A nanobody against the barstar (barnase inhibitor) domain-containing protein from Flavobacterium

Target sequence: MRNSDNDYRWLKYKNGKSYFAIVNLDIEKSEIKNEIIENYSGMGYSNHSIDVGSEGMESWKKGLIAGLEFALSFSSDFWKIVINKVEGKPMTDTNPTIIGYTGILAFLEATEIVIDKQLLQQLEEFVYDSWKENSDERKPNFSIRIFE

Starting nanobody, numbered sequentially rather than by an antibody scheme: QVQLVESGGGSVQAGGSLRLSCAASGKTSDVLVMGWFRQAPGKEREGVAALLTRAGITYYADSVKGRFTVSLDNAKNTVYLQMNSLKPEDTALYYCAAGGRVENRLAKPSRYDYWGQGTQVTVSA

All structures and binding outcomes here came from computational prediction, and none was measured.

The first variant carried R105H in CDR3, where the binder's Arg105 made a backbone hydrogen bond with the target's Ile146 and lay against its Glu148. The mutation was predicted to be neutral, and the starting design remained the current lead. Histidine kept both contacts and added a hydrogen bond to the Glu148 backbone, so arginine's charge seemed dispensable.

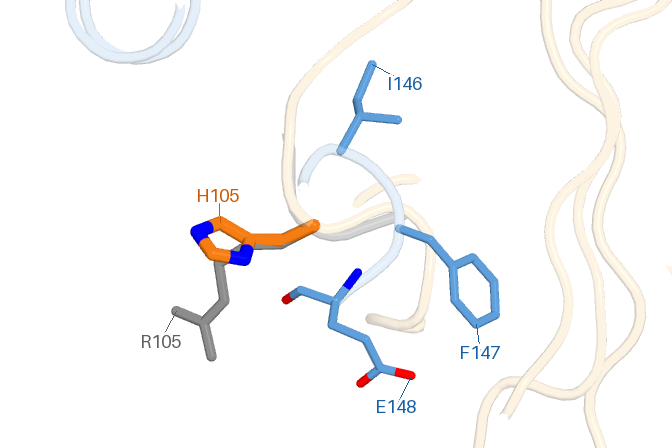
R105H beside the target's Ile146, Phe147 and Glu148, with the old side chain gray, the new one orange and target residues blue. In every panel, a dashed line is a polar contact in that particular model; some don't hold up in repeat predictions, and the text doesn't count them.

N104L replaced a CDR3 asparagine that hydrogen-bonded to the target's Gln122. This variant ranked higher and became the current lead. Leucine nestled against the target's Gln118, Leu119, Gln122 and Ile146. Covering this partly hydrophobic surface probably outweighed losing both the Gln122 bond and one between the binder's Tyr59 and the target's Ser143.

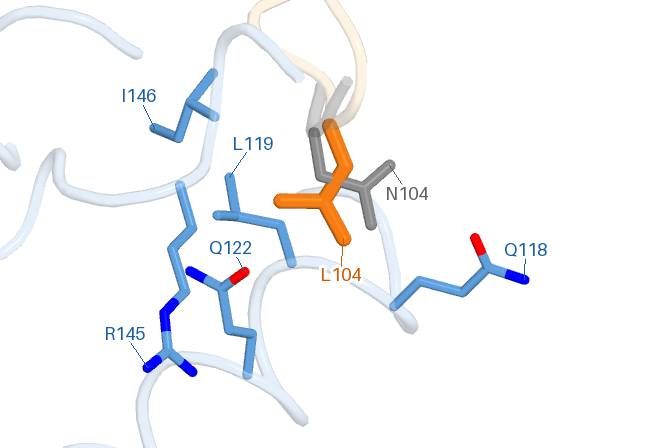
N104L with the target's Gln118, Leu119, Gln122, Arg145 and Ile146.

In CDR1, S29G removed a side chain that only grazed the target's Ser76. The variant scored about level with the current lead and was not kept. Glycine was equally peripheral, suggesting that this position contributed little.

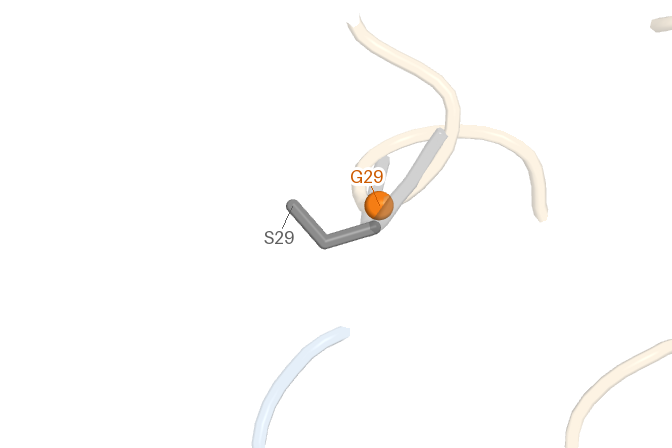
S29G, with no target residue near enough to be drawn.

A107G altered a CDR3 alanine that rested on the target's Phe147 and shared a backbone hydrogen bond with it. The variant ranked lower. The bond survived but the packing did not, so the lone methyl group apparently mattered, though glycine may also have loosened the loop.

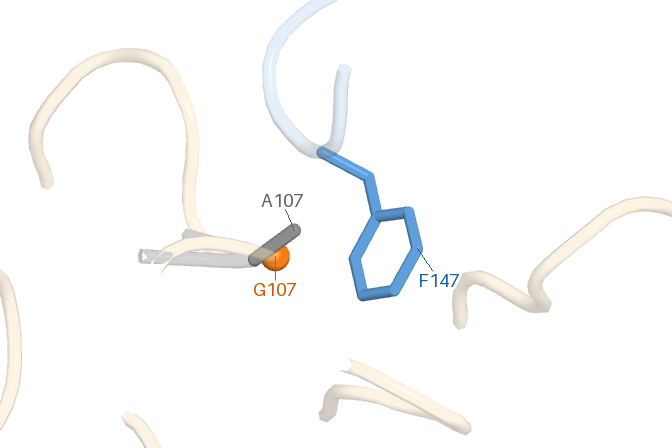
A107G next to the target's Phe147.

The binder's neighboring Leu106 packed against the target's Ile146 and Phe147 and made backbone hydrogen bonds with both. Shortening it with L106V was predicted to be deleterious. Valine retained all of these contacts, which left the result unexplained, although its shorter, branched shape may have fitted less snugly.

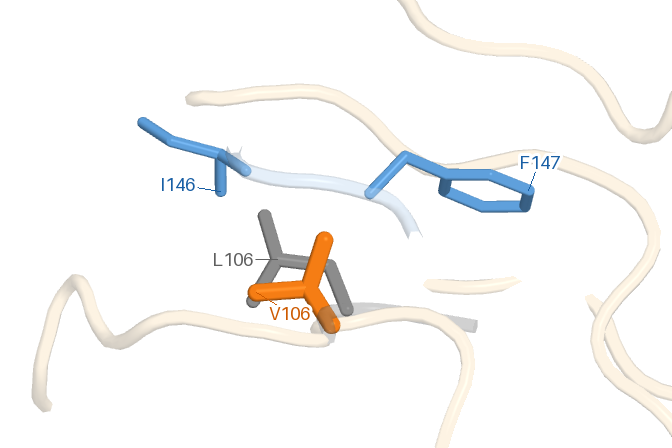
L106V with the target's Ile146 and Phe147.

L106R put a long, charged side chain in place of the same leucine, against the target's Ile146 and Phe147. It scored far below the current lead, and no reliable binding mode was predicted. A charge was probably hard to accommodate against these hydrophobic residues.

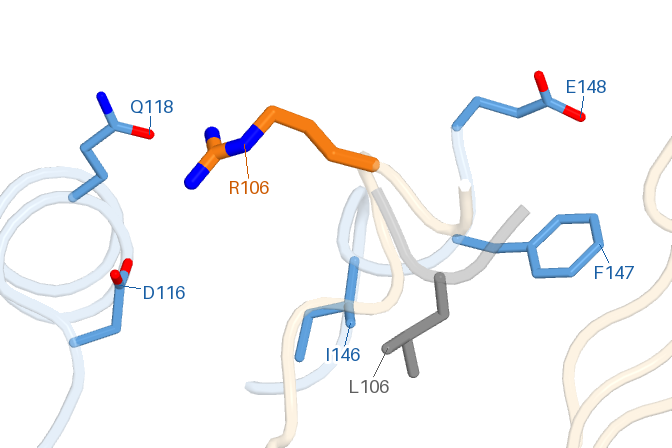
L106R laid onto the earlier design's pose, with the target's Asp116, Gln118, Ile146, Phe147 and Glu148.

A107L enlarged the binder's alanine on the target's Phe147. This variant ranked lower. Leucine hardly reached the ring, and the backbone hydrogen bond disappeared. The binder's Leu52 gained contact with Phe147, but its Arg54 and Tyr59 lost hydrogen bonds to the backbone of the target's Ser75 and Ser143, respectively. Together with the glycine result, this suggested room for a small side chain and little more.

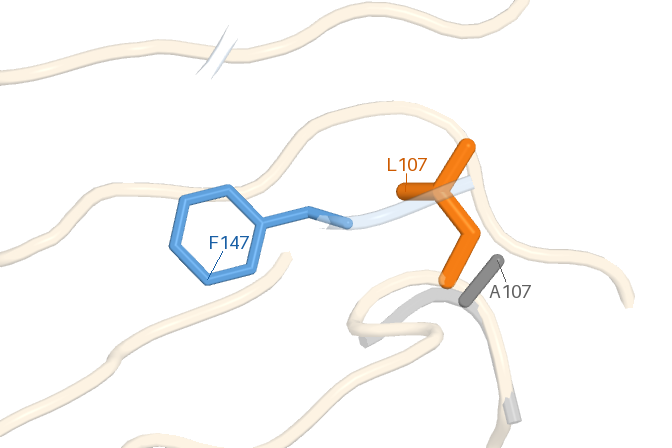
A107L next to the target's Phe147.

L32N changed a CDR1 leucine that lay against the target's Phe74 and Ser76. The mutation was predicted to be strongly deleterious, and the complex could not be modelled with confidence. Asparagine is close to leucine in size, so its polarity beside an aromatic ring was the likelier problem.

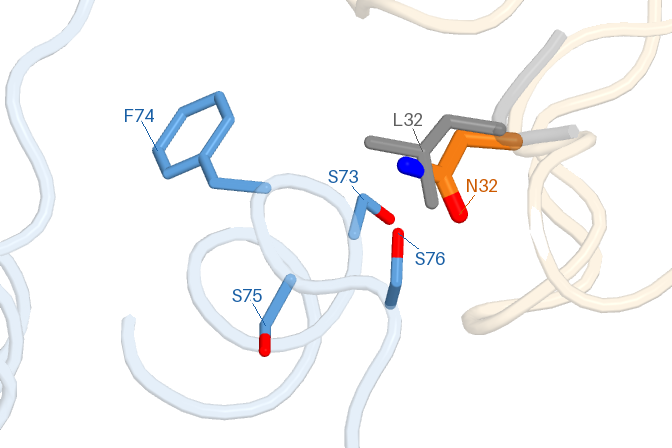
L32N with the target's Ser73, Phe74, Ser75 and Ser76.

In CDR2, A50I enlarged another alanine that touched the target's Phe147. The variant scored above the current lead and replaced it. Isoleucine stayed on the ring, and the binder's Leu52 joined it there. The binder's Ile57 moved from the target's Ser143 to Phe70, while its Tyr59 traded contacts with Ser143 and Ile146 for a hydrogen bond to Glu148. Fuller hydrophobic cover of the target's aromatic rings plausibly explained the gain.

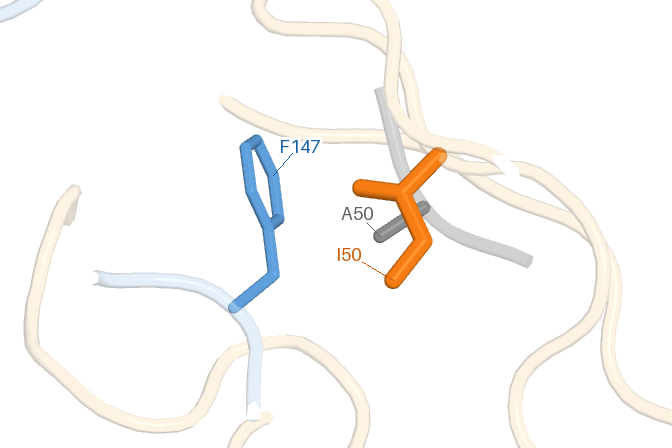
A50I against the target's Phe147.

L52R introduced a charge in CDR2, where leucine contacted the target's Ser73 and Phe147. It ranked far lower and yielded no dependable pose. Arginine probably crowded a largely nonpolar patch that offered little to offset its charge.

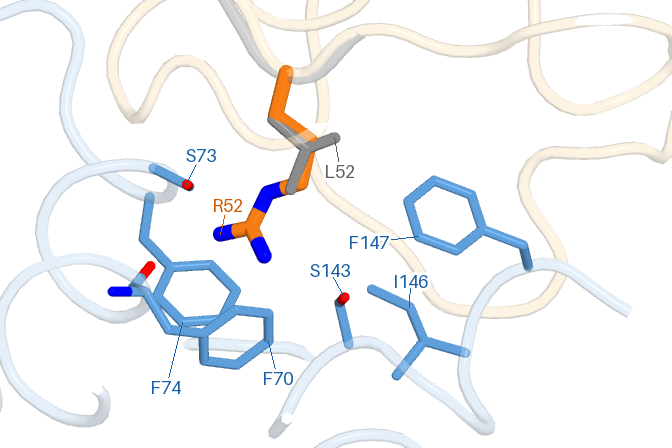
L52R laid onto the earlier design's pose, with the target's Phe70, Ser73, Phe74, Ser143, Ile146 and Phe147.

R105I revisited the binder's Arg105, whose contact was now just its backbone hydrogen bond with the target's Ile146. The variant scored below the current lead. Isoleucine packed against the target's Phe74 and Ile146, but the backbone bond was lost and the pose shifted, also separating the binder's Tyr59 from the target's Glu148. Since histidine had kept that bond and been tolerated, backbone pairing appeared to matter more here than added packing.

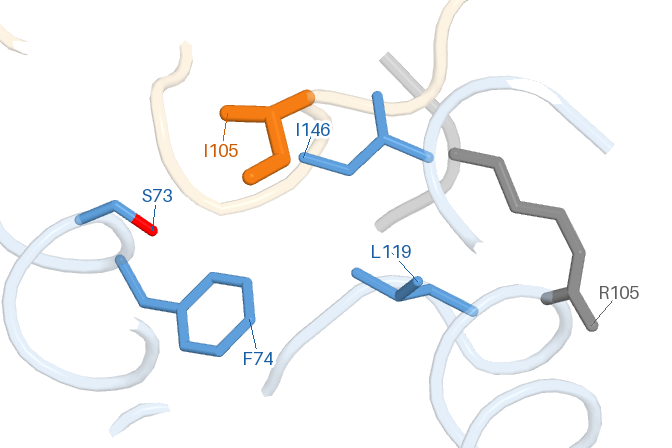
R105I with the old binder laid onto the new pose, beside the target's Ser73, Phe74, Leu119 and Ile146.

L104G+A107S combined two CDR3 mutations. The binder's Leu104 had covered the target's Gln118, Leu119, Gln122 and Ile146, and its Ala107 had bonded to the Phe147 backbone. The pair was predicted to be strongly deleterious, leaving the binder's placement uncertain. Losing the leucine side chain was a plausible cause, but neither mutation was tested alone.

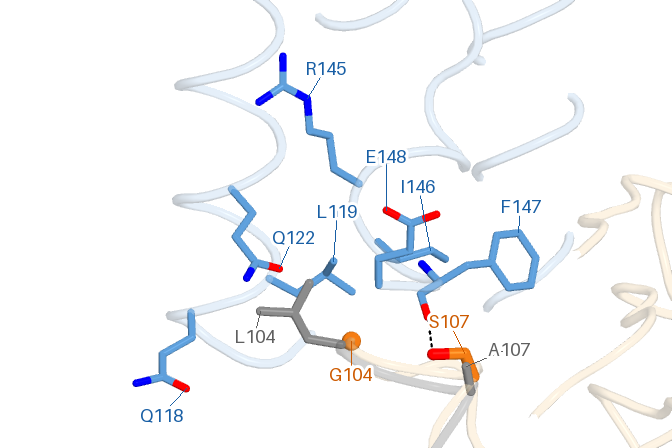
L104G+A107S with the target's Gln118, Leu119, Gln122 and Arg145 through Glu148.

R105P placed proline at the binder position that paired with the backbone of the target's Ile146. This variant ranked far lower, with no trustworthy model of the complex. Proline lacks an amide hydrogen and restricts the backbone, and either property could have disrupted the pairing.

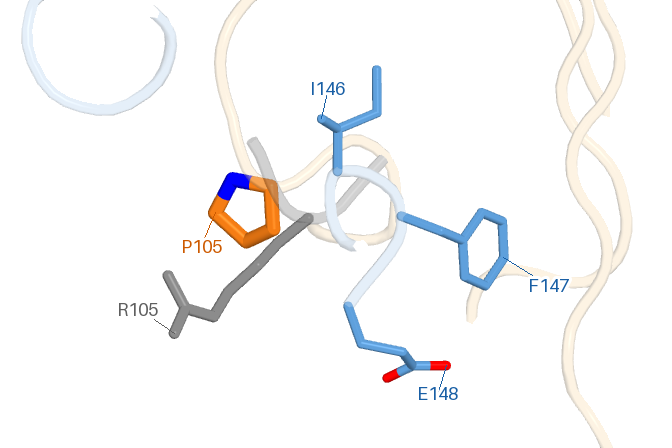
R105P with the target's Ile146, Phe147 and Glu148.

A55S+Y59N changed two CDR2 residues. Ala55 had only brushed the target's Glu69 and Ser73, while Tyr59 lay on Phe147 and Glu148 and hydrogen-bonded to the latter. The combination was predicted to be beneficial and became the current lead. Ser55 hydrogen-bonded to the target's Ser73, and Asn59 bonded to its Ser143 while still touching Phe147. The binder's Ala61 also reached Phe147 as its Leu52 and Leu106 stopped packing there, with Leu52 now meeting the target's Phe70. Short polar side chains seemed to suit the two target serines, though the credit could not be divided between the mutations.

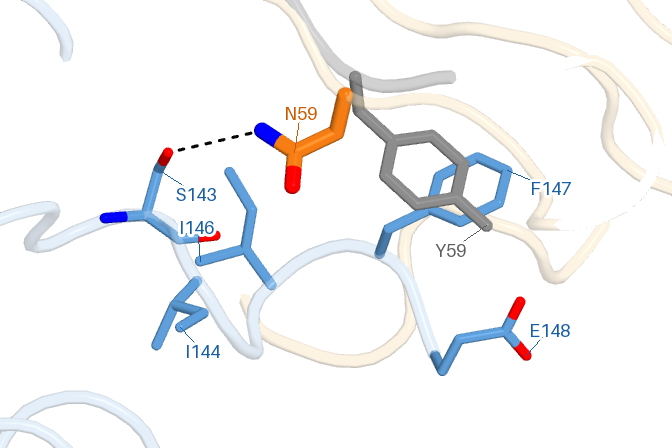
Y59N with the target's Ser143, Ile144, Ile146, Phe147 and Glu148.

L104D+A107S again replaced the binder's leucine on the target's Gln118, Leu119, Gln122 and Ile146, together with its alanine on Phe147. The variant ranked lower. Ser107 kept alanine's contacts and added hydrogen bonds to the target's Glu148 and Phe147 backbone. Asp104, however, packed only against Gln118 and sat near the target's Asp116. Lost packing and charge repulsion made aspartate the likelier cause, though it was not isolated.

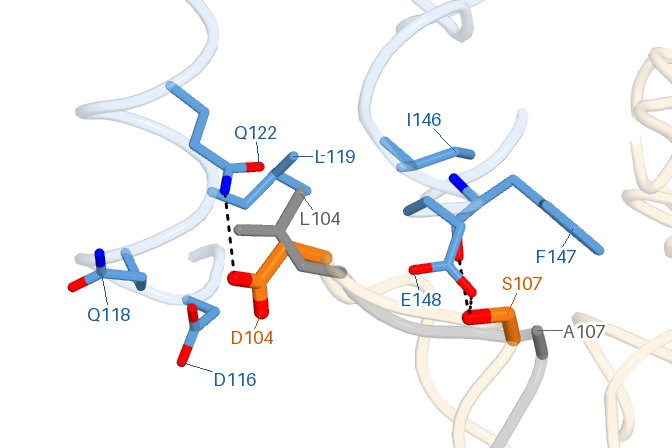
L104D+A107S with the target's Asp116, Gln118, Leu119, Gln122 and Ile146 through Glu148.

R54S shortened a CDR2 arginine that lay along the target's Ser76 and Phe78, hydrogen-bonded to the Ser76 backbone and used its own backbone to bond to Asn34. The variant scored far below the current lead, and no convincing pose emerged. Serine presumably lacked the reach to anchor this edge of the site.

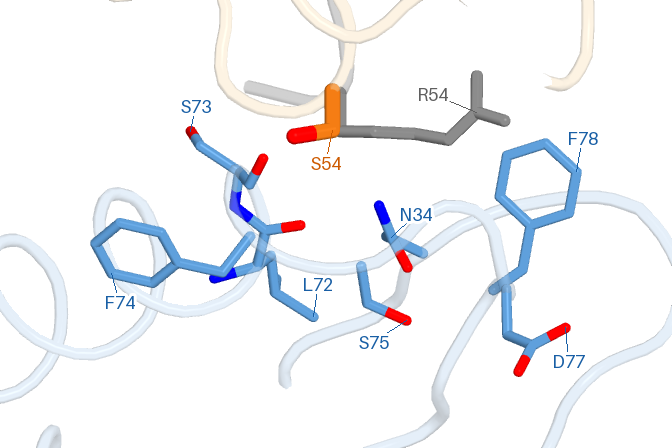
R54S laid onto the earlier design's pose, with the target's Asn34, Leu72 through Ser75, Asp77 and Phe78.

S55E+R105K altered the binder's serine bonded to the target's Ser73 and its arginine paired with the Ile146 backbone. The pair was predicted to be strongly deleterious and could not be placed reliably. Lysine was the conservative change, whereas glutamate brought bulk and negative charge near the target's Glu69. That made S55E the more likely cause, without establishing it.

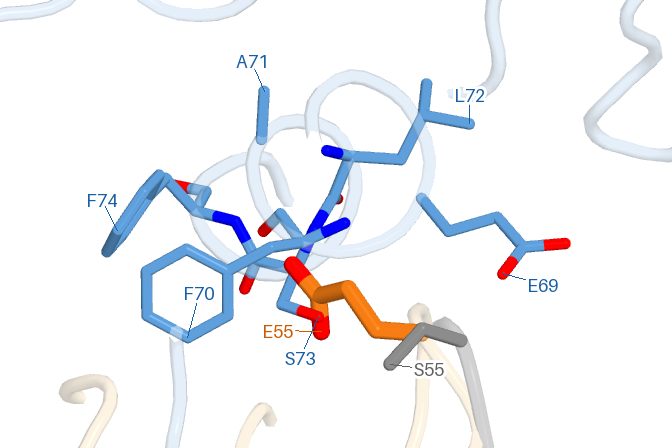
S55E laid onto the earlier design's pose, with the target's Glu69 through Phe74.

L104F swapped the binder's leucine on the target's Gln118, Leu119, Gln122 and Ile146 for an aromatic ring. It scored below the current lead. Phenylalanine gained a backbone hydrogen bond to the target's Asp116 but lost Ile146, and the binder's Arg54 lost its bond to the target's Asn34. Shape therefore seemed to matter here as well as hydrophobicity.

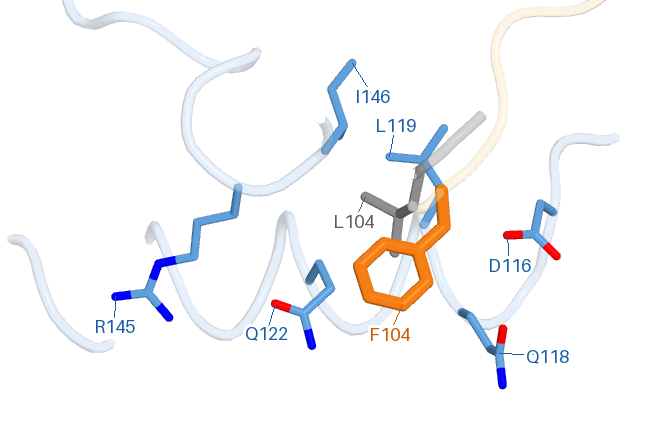
L104F with the target's Asp116, Gln118, Leu119, Gln122, Arg145 and Ile146.

The best design overall was N104L+A50I+A55S+Y59N, which ranked far higher than the start and had a confidently predicted interface.

Its sequence: QVQLVESGGGSVQAGGSLRLSCAASGKTSDVLVMGWFRQAPGKEREGVAILLTRSGITNYADSVKGRFTVSLDNAKNTVYLQMNSLKPEDTALYYCAAGGRVELRLAKPSRYDYWGQGTQVTVSA

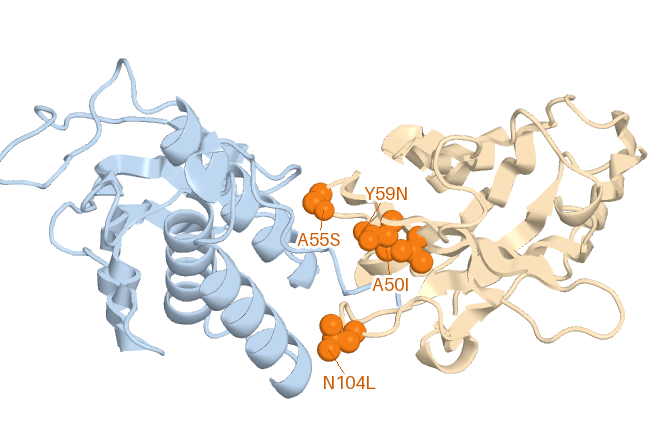
The whole final complex, with the target pale blue, the binder pale orange and side chains that differ from the start as orange spheres.

The predictions favored a binder whose CDR3 positions 105 to 107 paired with the backbone of the target's Ile146 and Phe147, surrounded by well-fitted hydrophobic side chains. On the binder, that meant leucine at 104 and 106, isoleucine at 50 and alanine at 107 around the target's Leu119, Ile146 and Phe147, plus leucines at 32 and 52 along the stretch from its Phe70 to Ser76. They also favored the binder's long Arg54 against the target's Ser76 and Phe78 and, as a pair, its Ser55 and Asn59 facing the target's Ser73 and Ser143.

The predictions disfavored arginine at binder positions 52 and 106, asparagine at 32, a short side chain at 54, and proline or isoleucine at 105. Size mattered too, with valine at 106, phenylalanine at 104, and glycine or leucine at 107 all ranking lower. Acidic residues near the target's Glu69 or Asp116 looked unfavorable as well, though that evidence came only from paired mutations.